# Substitutions in a minibinder against a phage tail-completion protein

The target is a tail-completion protein from an unclassified Caudoviricetes phage, possibly a single domain of it.

Target sequence: MSITSNVQVFELMKSHKIDINDLPFTIQYLQLDYGKGLVAMGVDEDSWVTKTLIRRDQLKSTEVSPFMIDWSVGGQEYYEWVRINKPVTLTVGQLERIQMSIDAAIDAEVQISDSGDHGRYDPEESEWFVNLKESSQFITTYTELR

Starting minibinder: MSAREIYREAAKIAKLILKILAKGKVTPEDREELREAVDVIKDQMESGGDDSGFDAEPVKAIIEVAEEILEENQ

Here is the predicted structure of the unmutated complex.
């Protein structure tokens, strides 16, 4: 099994048995959002409709991550995206090296906090630091599921 | 550049790579941003003699991954 480093939206829809051609309305906009899930908006008999295709609580931790930028596509760009994109993949070794770099930055911030040289420095209050820890955990979870 | 700052720059590269991974493709803008970030940190590593307990292995590791991505996604 090859390492898939992302949940590509096309593959996500396939794994959740969503055939975009079977929807009862014409899609104008498709969005994947960490907090909302996969949402489609379009036109059904001249009315704007919104449908959640995959709820957030249906997504596995290997399918989305907190560092994911909200992804969206509409119109012609959507059809081009579906037609030609393939997932970027990384090997287990590449993921481990990425994690090594993330963990070094985490450890450096913890050492600064432990030294007391910067007063009341609590890295856990920083969104940047929390996102690093979540990214490291994401890699651990992802590599364990392969 | 201090060790802390170097590790922060390396982590930016790591997060950029994970962002690319989450998108599922490497755009020309991603390649340019990644190449620029790699060039900056390599210059710091070459010009630095900042050897006061600085462990370069995590930095070299992310540089290697970034360069592999750049070569594979031209």
């Amino acid at each position: 099994m090859s390492i898939t480093s992302n949940v590509q939206v096309f593959e996500l829809m396939k794994s959740h048995k969503i055939d975009i051609n079977d929807l009862p309305f014409t899609i104008q906009y498709l969005q994947l959002d960490y907090g909302k899930g996969l949402v489609a908006m379009g036109v059904d008999e001249d009315s704007w409709v919104t449908k959640t295709l995959i709820r957030r609580d249906q997504l596995k931790s290997t399918e989305v991550s907190p560092f994911m930028i909200d992804w969206s596509v509409g119109g012609q760009e959507y059809y081009e995206w579906v037609r030609i994109n393939k997932p970027v993949t990384l090997t287990v070794g590449q993921l481990e090296r990425i994690q090594m770099s993330i963990d070094a930055a985490i450890d450096a911030e913890v050492q600064i906090s432990d030294s007391g040289d910067h007063g009341r420095y609590d890295p856990e209050e920083s969104e940047w630091f929390v996102n690093l820890k979540e990214s490291s955990q994401f890699i651990t979870t992802y590599t364990e599921l392969r | 550049m201090s060790a802390r700052e170097i590790y922060r720059e390396a982590a930016k590269i790591a997060k950029l790579i994970l962002k690319i991974l989450a998108k599922g493709k490497v755009t020309p803008e991603d390649r340019e941003e990644l190449r620029e970030a790699v060039d900056v940190i390599k210059d710091q590593m070459e010009s630095g003699g900042d050897d006061s307990g600085f462990d370069a292995e995590p930095v070299k590791a992310i540089i290697e991954v970034a360069e592999e991505i750049l070569e594979e996604n031209q």

All structures and effects on binding below were computed, so they are plausible estimates rather than measurements.

## Candidate 1: E57D + A61F

On the binder's third helix, E57 grazed the target's M100, and A61 rested against R97 and M100. Computed binding went down. The binder shifted, with F61 still meeting both partners and D57 holding none. The ring may have been too bulky for a place where the helices lay close together.

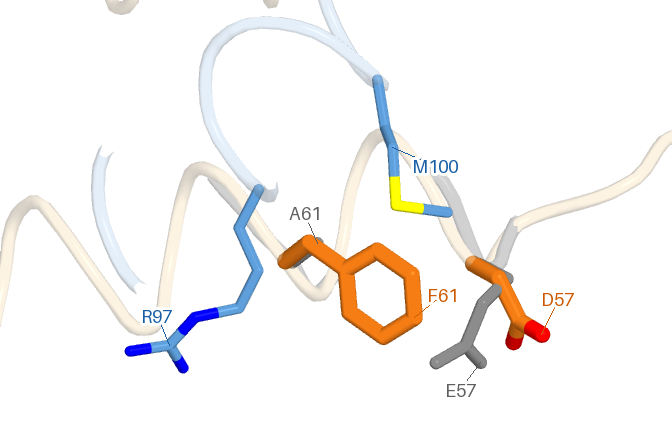
A61F + E57D by target R97 and M100, with the old binder overlaid on the new pose; old side chains are gray, new ones orange and target residues blue. In every panel, a dashed line is a polar contact in that particular model; the text goes by what most predictions agree on, which may be fewer bonds.

## Candidate 2: P58S + A61D + I62L

Along the same helix, P58 touched the target's A104, A61 met R97 and M100, and I62 met I98 and S101. Predicted affinity was far lower, and the binder could not be placed reliably. Burying an aspartate is costly and may have contributed, although the three effects could not be separated.

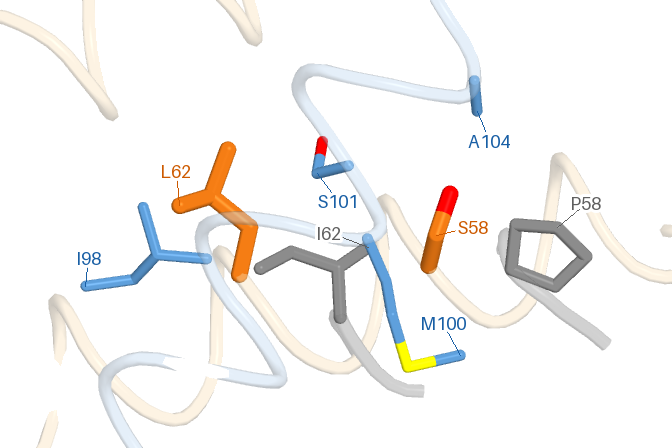
P58S + I62L near target I98, M100, S101 and A104.

## Candidate 3: I17R + V65P

The binder's I17, in the first helix, and V65, in the third, converged on the target's I98; V65 also reached Q94 and R97. Computed binding dropped sharply, leaving no dependable arrangement. Either substitution could explain this, since arginine brought charge to a hydrophobic patch and proline tends to break helices.

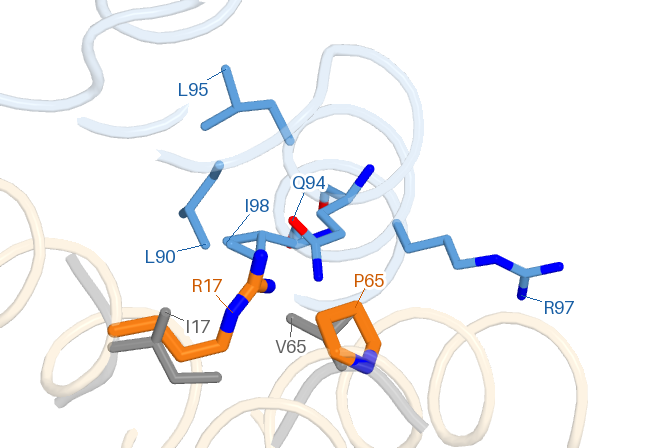
I17R + V65P overlaid on the earlier pose, with target L90, Q94, R97 and I98.

## Candidate 4: E64Q + E68D

Two glutamates on the third helix made polar contacts with the target: E64 a salt bridge with R97, and E68 a hydrogen bond with Q94. Predicted affinity was essentially unchanged, and the baseline stayed. D68 kept the hydrogen bond while Q64 disengaged, suggesting that the salt bridge was dispensable here.

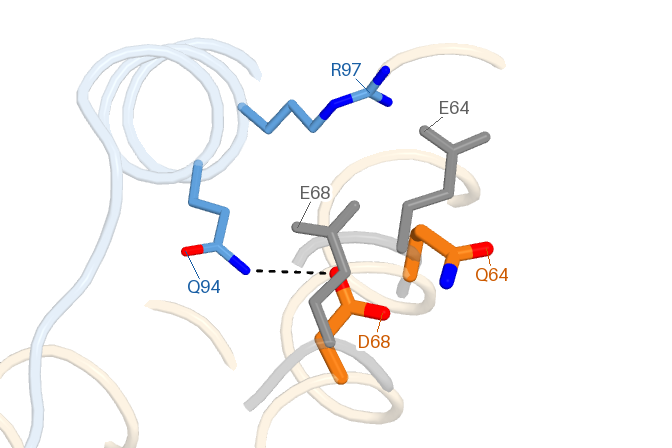
E68D + E64Q beside target Q94 and R97.

## Candidate 5: Y7T + K15L + K25R

In the first helix, Y7 covered the target's A104 and A105, and K15 touched L132; K25, in the following loop, brushed N85 and V88. Computed binding went up, and this became the baseline.

In a shifted pose, T7 kept both alanine contacts, L15 reached the target's I102, W128 and L132, and R25 met its V7. The binder's A11 and K12 also settled against W128. Leucine plausibly suited this nonpolar patch better than lysine, and threonine may have allowed a closer approach, but neither was tested alone.

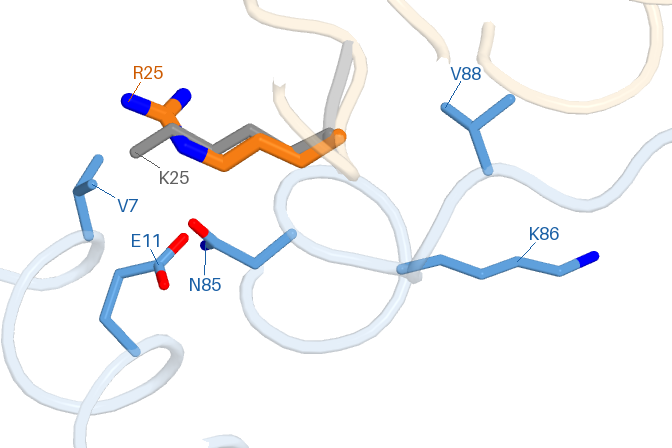
K25R near target V7, N85 and V88, with the old binder overlaid on the new pose.

## Candidate 6: L18Y + V26T

The binder's L18 lay against the target's I98 and I139, and the loop residue V26 against V88. Predicted affinity was much lower, with no trustworthy complex. Both substitutions put hydroxyl groups into hydrophobic contacts, and tyrosine may also have been too large.

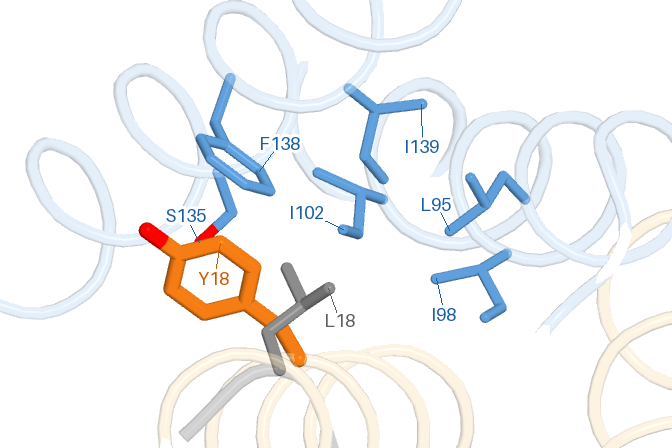
L18Y among target L95, I98, I102, F138 and I139.

## Candidate 7: R8L + I62Y + Q74R

The binder's R8 paired with the target's E109 and leaned on W128, I62 touched I98 and S101, and the terminal Q74 had no lasting partner. Computed binding fell steeply, and the binder's position became uncertain. Crowding by Y62 was a plausible cause, though leucine at position 8 also removed a charge.

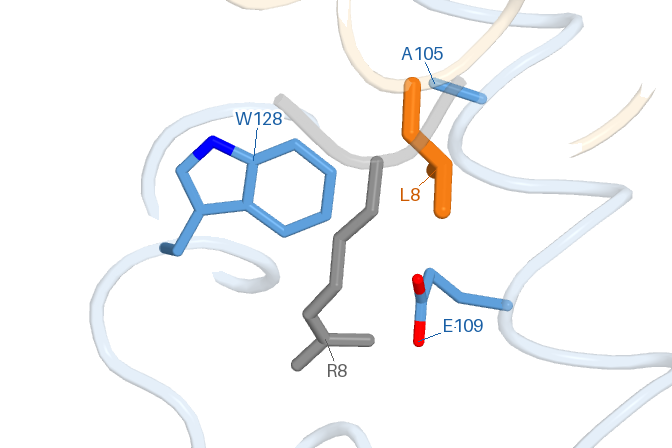
R8L beside target A105, E109 and W128.

## Candidate 8: A14H + V26Y

A14, midway along the first helix, faced the target's I102, while V26 touched V88. Predicted affinity was far lower, and no reliable pose emerged. Both side chains grew, and histidine in particular probably lacked room against the target's helix.

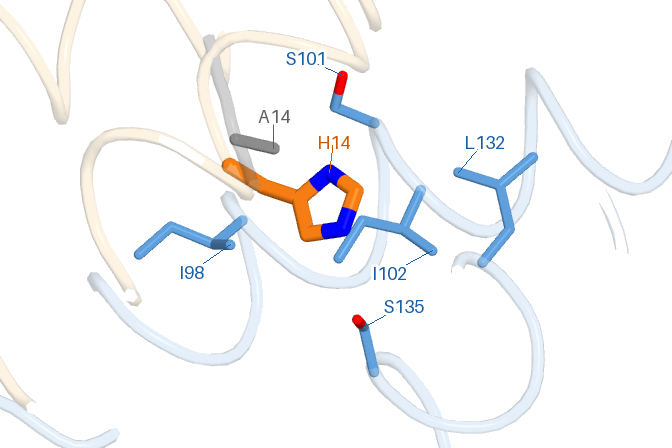
A14H overlaid on the earlier pose, with target I98, S101, I102 and L132.

## Candidate 9: E64Q + V65I

The binder's E64 bridged to the target's R97, and V65 nestled among Q94, R97 and I98. Computed binding went down. Both positions lost R97, and the binder's I17, L21 and P58 lost contacts with I98, L90 and M100, respectively. Because E64Q had been tolerated in candidate 4, suspicion fell on isoleucine, whose extra carbon may have eased the helices apart.

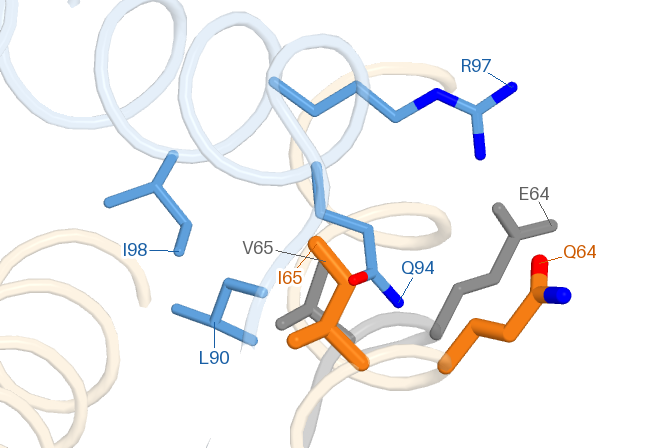
V65I + E64Q near target L90, Q94, R97 and I98.

## Candidate 10: T7W + R31Y

The binder's T7 sat over the target's A104 and A105; R31, on the second helix, made no persistent contact. Predicted affinity was lower. W7 exchanged A105 for A108, and Y31 remained unengaged. A large ring perhaps fitted this flat surface poorly, consistent with the earlier gain when tyrosine was among the residues replaced.

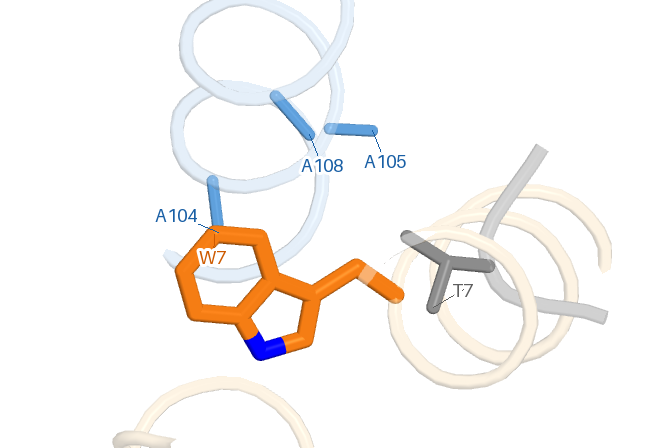
T7W over target A104, A105 and A108.

## Candidate 11: A14Q + A61G

The binder's A14 and A61 touched the target's I102 and R97, respectively. Computed binding went down heavily, and the complex could not be modelled with confidence. Glutamine may have overfilled position 14, while glycine removed a contacting methyl group and may have loosened the third helix.

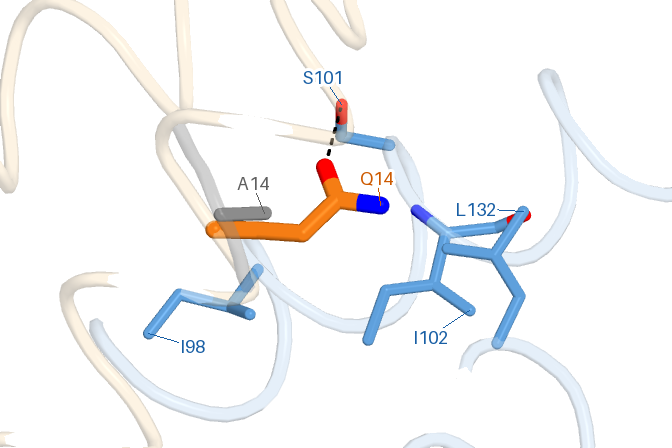
A14Q facing target I98, S101, I102 and L132.

## Candidate 12: A10N + A14V + E64Y

The backbone of the binder's A10 hydrogen-bonded to the target's S101, A14 met I102, and E64 paired with R97. Predicted affinity was again far lower, without a credible pose. Every enlargement of position 14 had now accompanied a large loss, which suggested tight clearance, although other substitutions were always present.

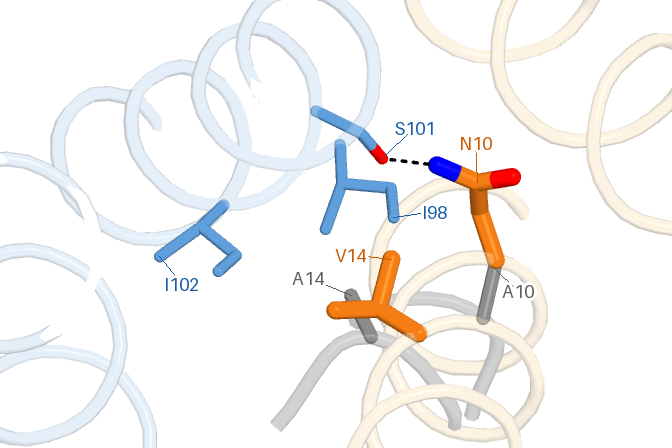
A14V + A10N against target I98, S101 and I102.

## Candidate 13: E64K + E68L

In the baseline, both binder glutamates formed salt bridges with the target's R97, and E68 also hydrogen-bonded to Q94. Computed binding declined. K64 found no partner, and L68 only skimmed Q94. The binder also lost A10's bond to S101, L21's contact with L90 and G24's backbone bond with V88. Removing both acids while placing a positive charge near R97 was the likely cause.

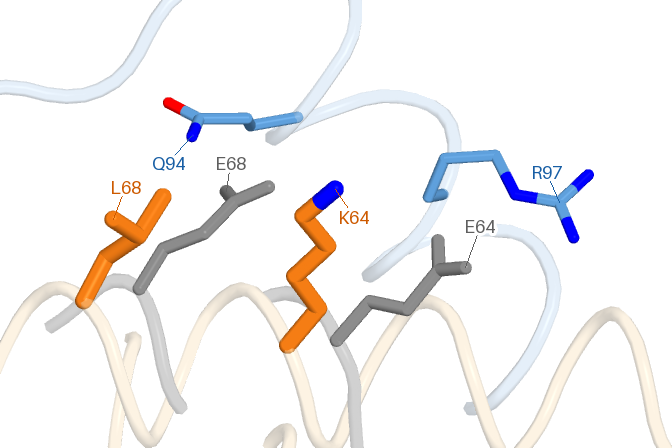
E68L + E64K beside target Q94 and R97.

## Candidate 14: R8V + V26M

The binder's R8 engaged the target's E109 and W128, and V26 rested on V88. Computed binding held about level, so neither substitution was kept. V8 retained W128 without the salt bridge, and M26 lightly touched I84 and V88. This made the lost charge a less likely explanation for candidate 7.

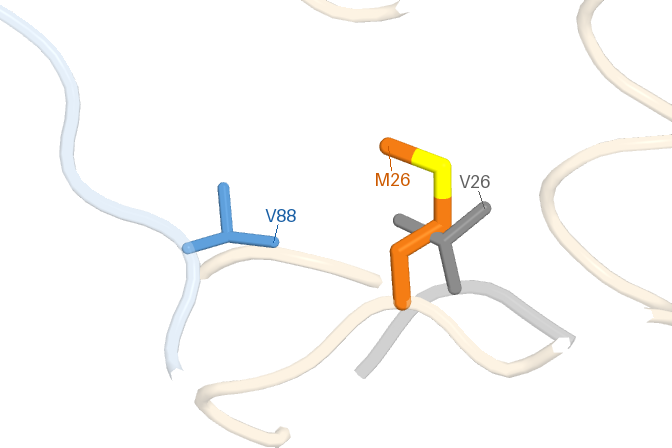
V26M next to target V88.

## Candidate 15: I62L + V65L

The binder's I62 and V65 shared the target's I98, with I62 also touching S101 and V65 touching Q94 and R97. Predicted affinity was lower. The leucines kept I98 and Q94 but lost S101 and R97, and the binder's A10, V26 and P58 lost contacts too. Since all these side chains are hydrophobic, shape probably made the difference.

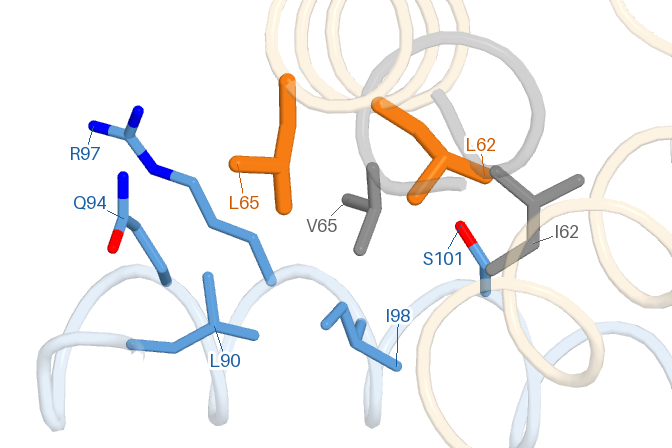
V65L + I62L along target Q94, R97, I98 and S101.

## Candidate 16: A14G + L21F

In the first helix, A14 touched the target's I102 and L21 its L90. Computed binding rose, and both substitutions entered the baseline. F21 kept L90 and added F138 and Y142, while G14 merely grazed I98 and S101, and the binder's A10 lost its bond to S101. The ring apparently reached an aromatic patch that leucine had missed. Glycine fitted the idea of tight clearance, but its own contribution was unknown.

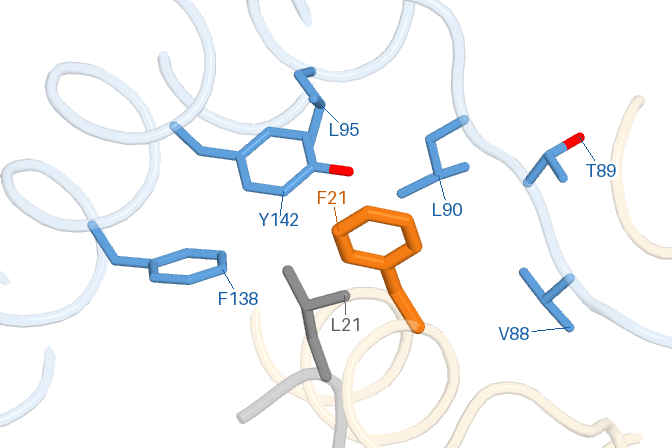
L21F among target V88, L90, L95, F138 and Y142.

## Candidate 17: R4Y + A22K

At opposite ends of the first helix, R4 touched the target's I112 and A22 barely reached its S5. Predicted affinity was higher, making this the new baseline. Y4 lay across A108, E109 and I112 and hydrogen-bonded to E109, while K22 leaned on F138. The binder's P28 and E72 gained contacts with I84 and K86, as R25 lost W81 and N85 and V26 lost a backbone bond with K86. Tyrosine's ring and hydroxyl seemed suited to a mixed surface, and lysine's long stem may also have helped.

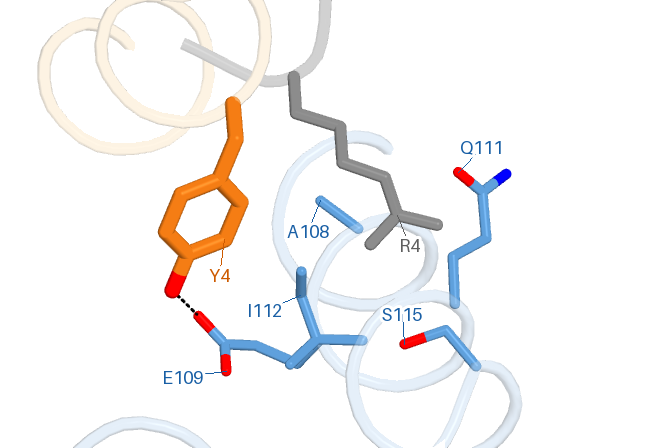
R4Y beside target A108, E109 and I112.

## Candidate 18: L18V + E64K

The binder's L18 now contacted the target's I98, S135, F138 and I139, and E64 still paired with R97. Computed binding went down. V18 no longer reached I98, and K64 was unpaired. The binder's I17 lost L90, although L15 gained N131 and F21 gained L95. An underfilled pocket, repulsion from R97, or both could have been responsible.

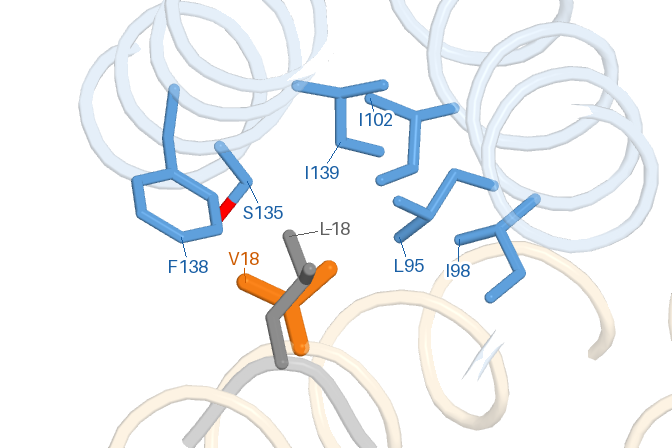
L18V among target I98, S135, F138 and I139.

## Candidate 19: A11F + A61K + Q74W

The binder's A11 touched the target's W128, A61 met R97 and M100, and Q74 made a backbone hydrogen bond to R83. Predicted affinity was far lower. F11 turned to S101 and A105, K61 disengaged, and W74 moved to V88 and L90, bonding to T89's backbone. Despite gains at F21 and V26, the binder's Y4, T7 and R8 lost A108, A104 and the E109 salt bridge, respectively. F11 may have levered that end of the helix away, with K61 adding charge near R97.

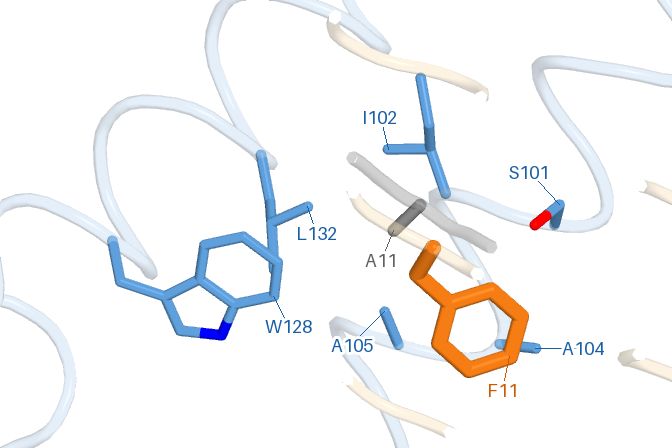
A11F near target S101, A105 and W128.

## What the target wants from a binder

The best design was candidate 17, carrying R4Y + Y7T + A14G + K15L + L21F + A22K + K25R. Its interface was modelled confidently, and its predicted affinity was far higher than the starting design's.

Final sequence: MSAYEITREAAKIGLLILKIFKKGRVTPEDREELREAVDVIKDQMESGGDDSGFDAEPVKAIIEVAEEILEENQ

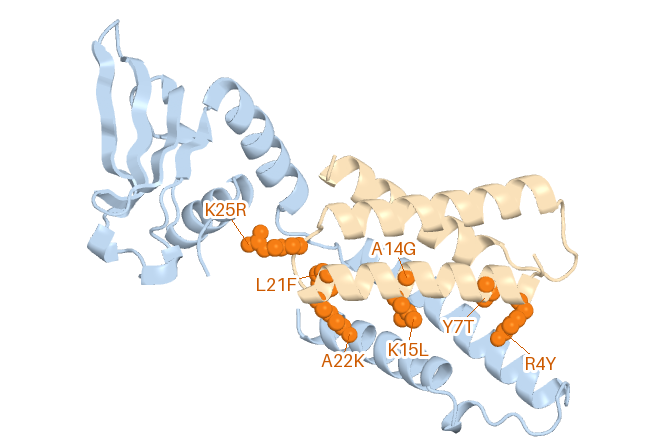
The final complex, with the target pale blue, the binder pale orange and side chains that differ from the start as orange spheres.

The predictions favored a closely fitted hydrophobic face built from the binder's first and third helices, though substitutions always came in groups, so individual preferences were inferred. Binder I17, L18, I62 and V65 surrounded the target's I98, and even conservative replacements at the last three accompanied lower predicted affinity. Binder L15 covered the target's I102, W128 and L132, and the aromatic F21 reached L90, F138 and Y142.

Where the helices approached closely, the predictions favored small binder residues: threonine at 7, alanine at 10, 11 and 61, and glycine or alanine at 14. At the edges they favored tyrosine at 4, lysine at 22, an acid at 64 or 68 near the target's R97 and Q94, and the backbone bond from binder G24 to target V88. The choices to avoid were bulk at the small positions, polar groups or proline in the hydrophobic center, and positive charge facing R97.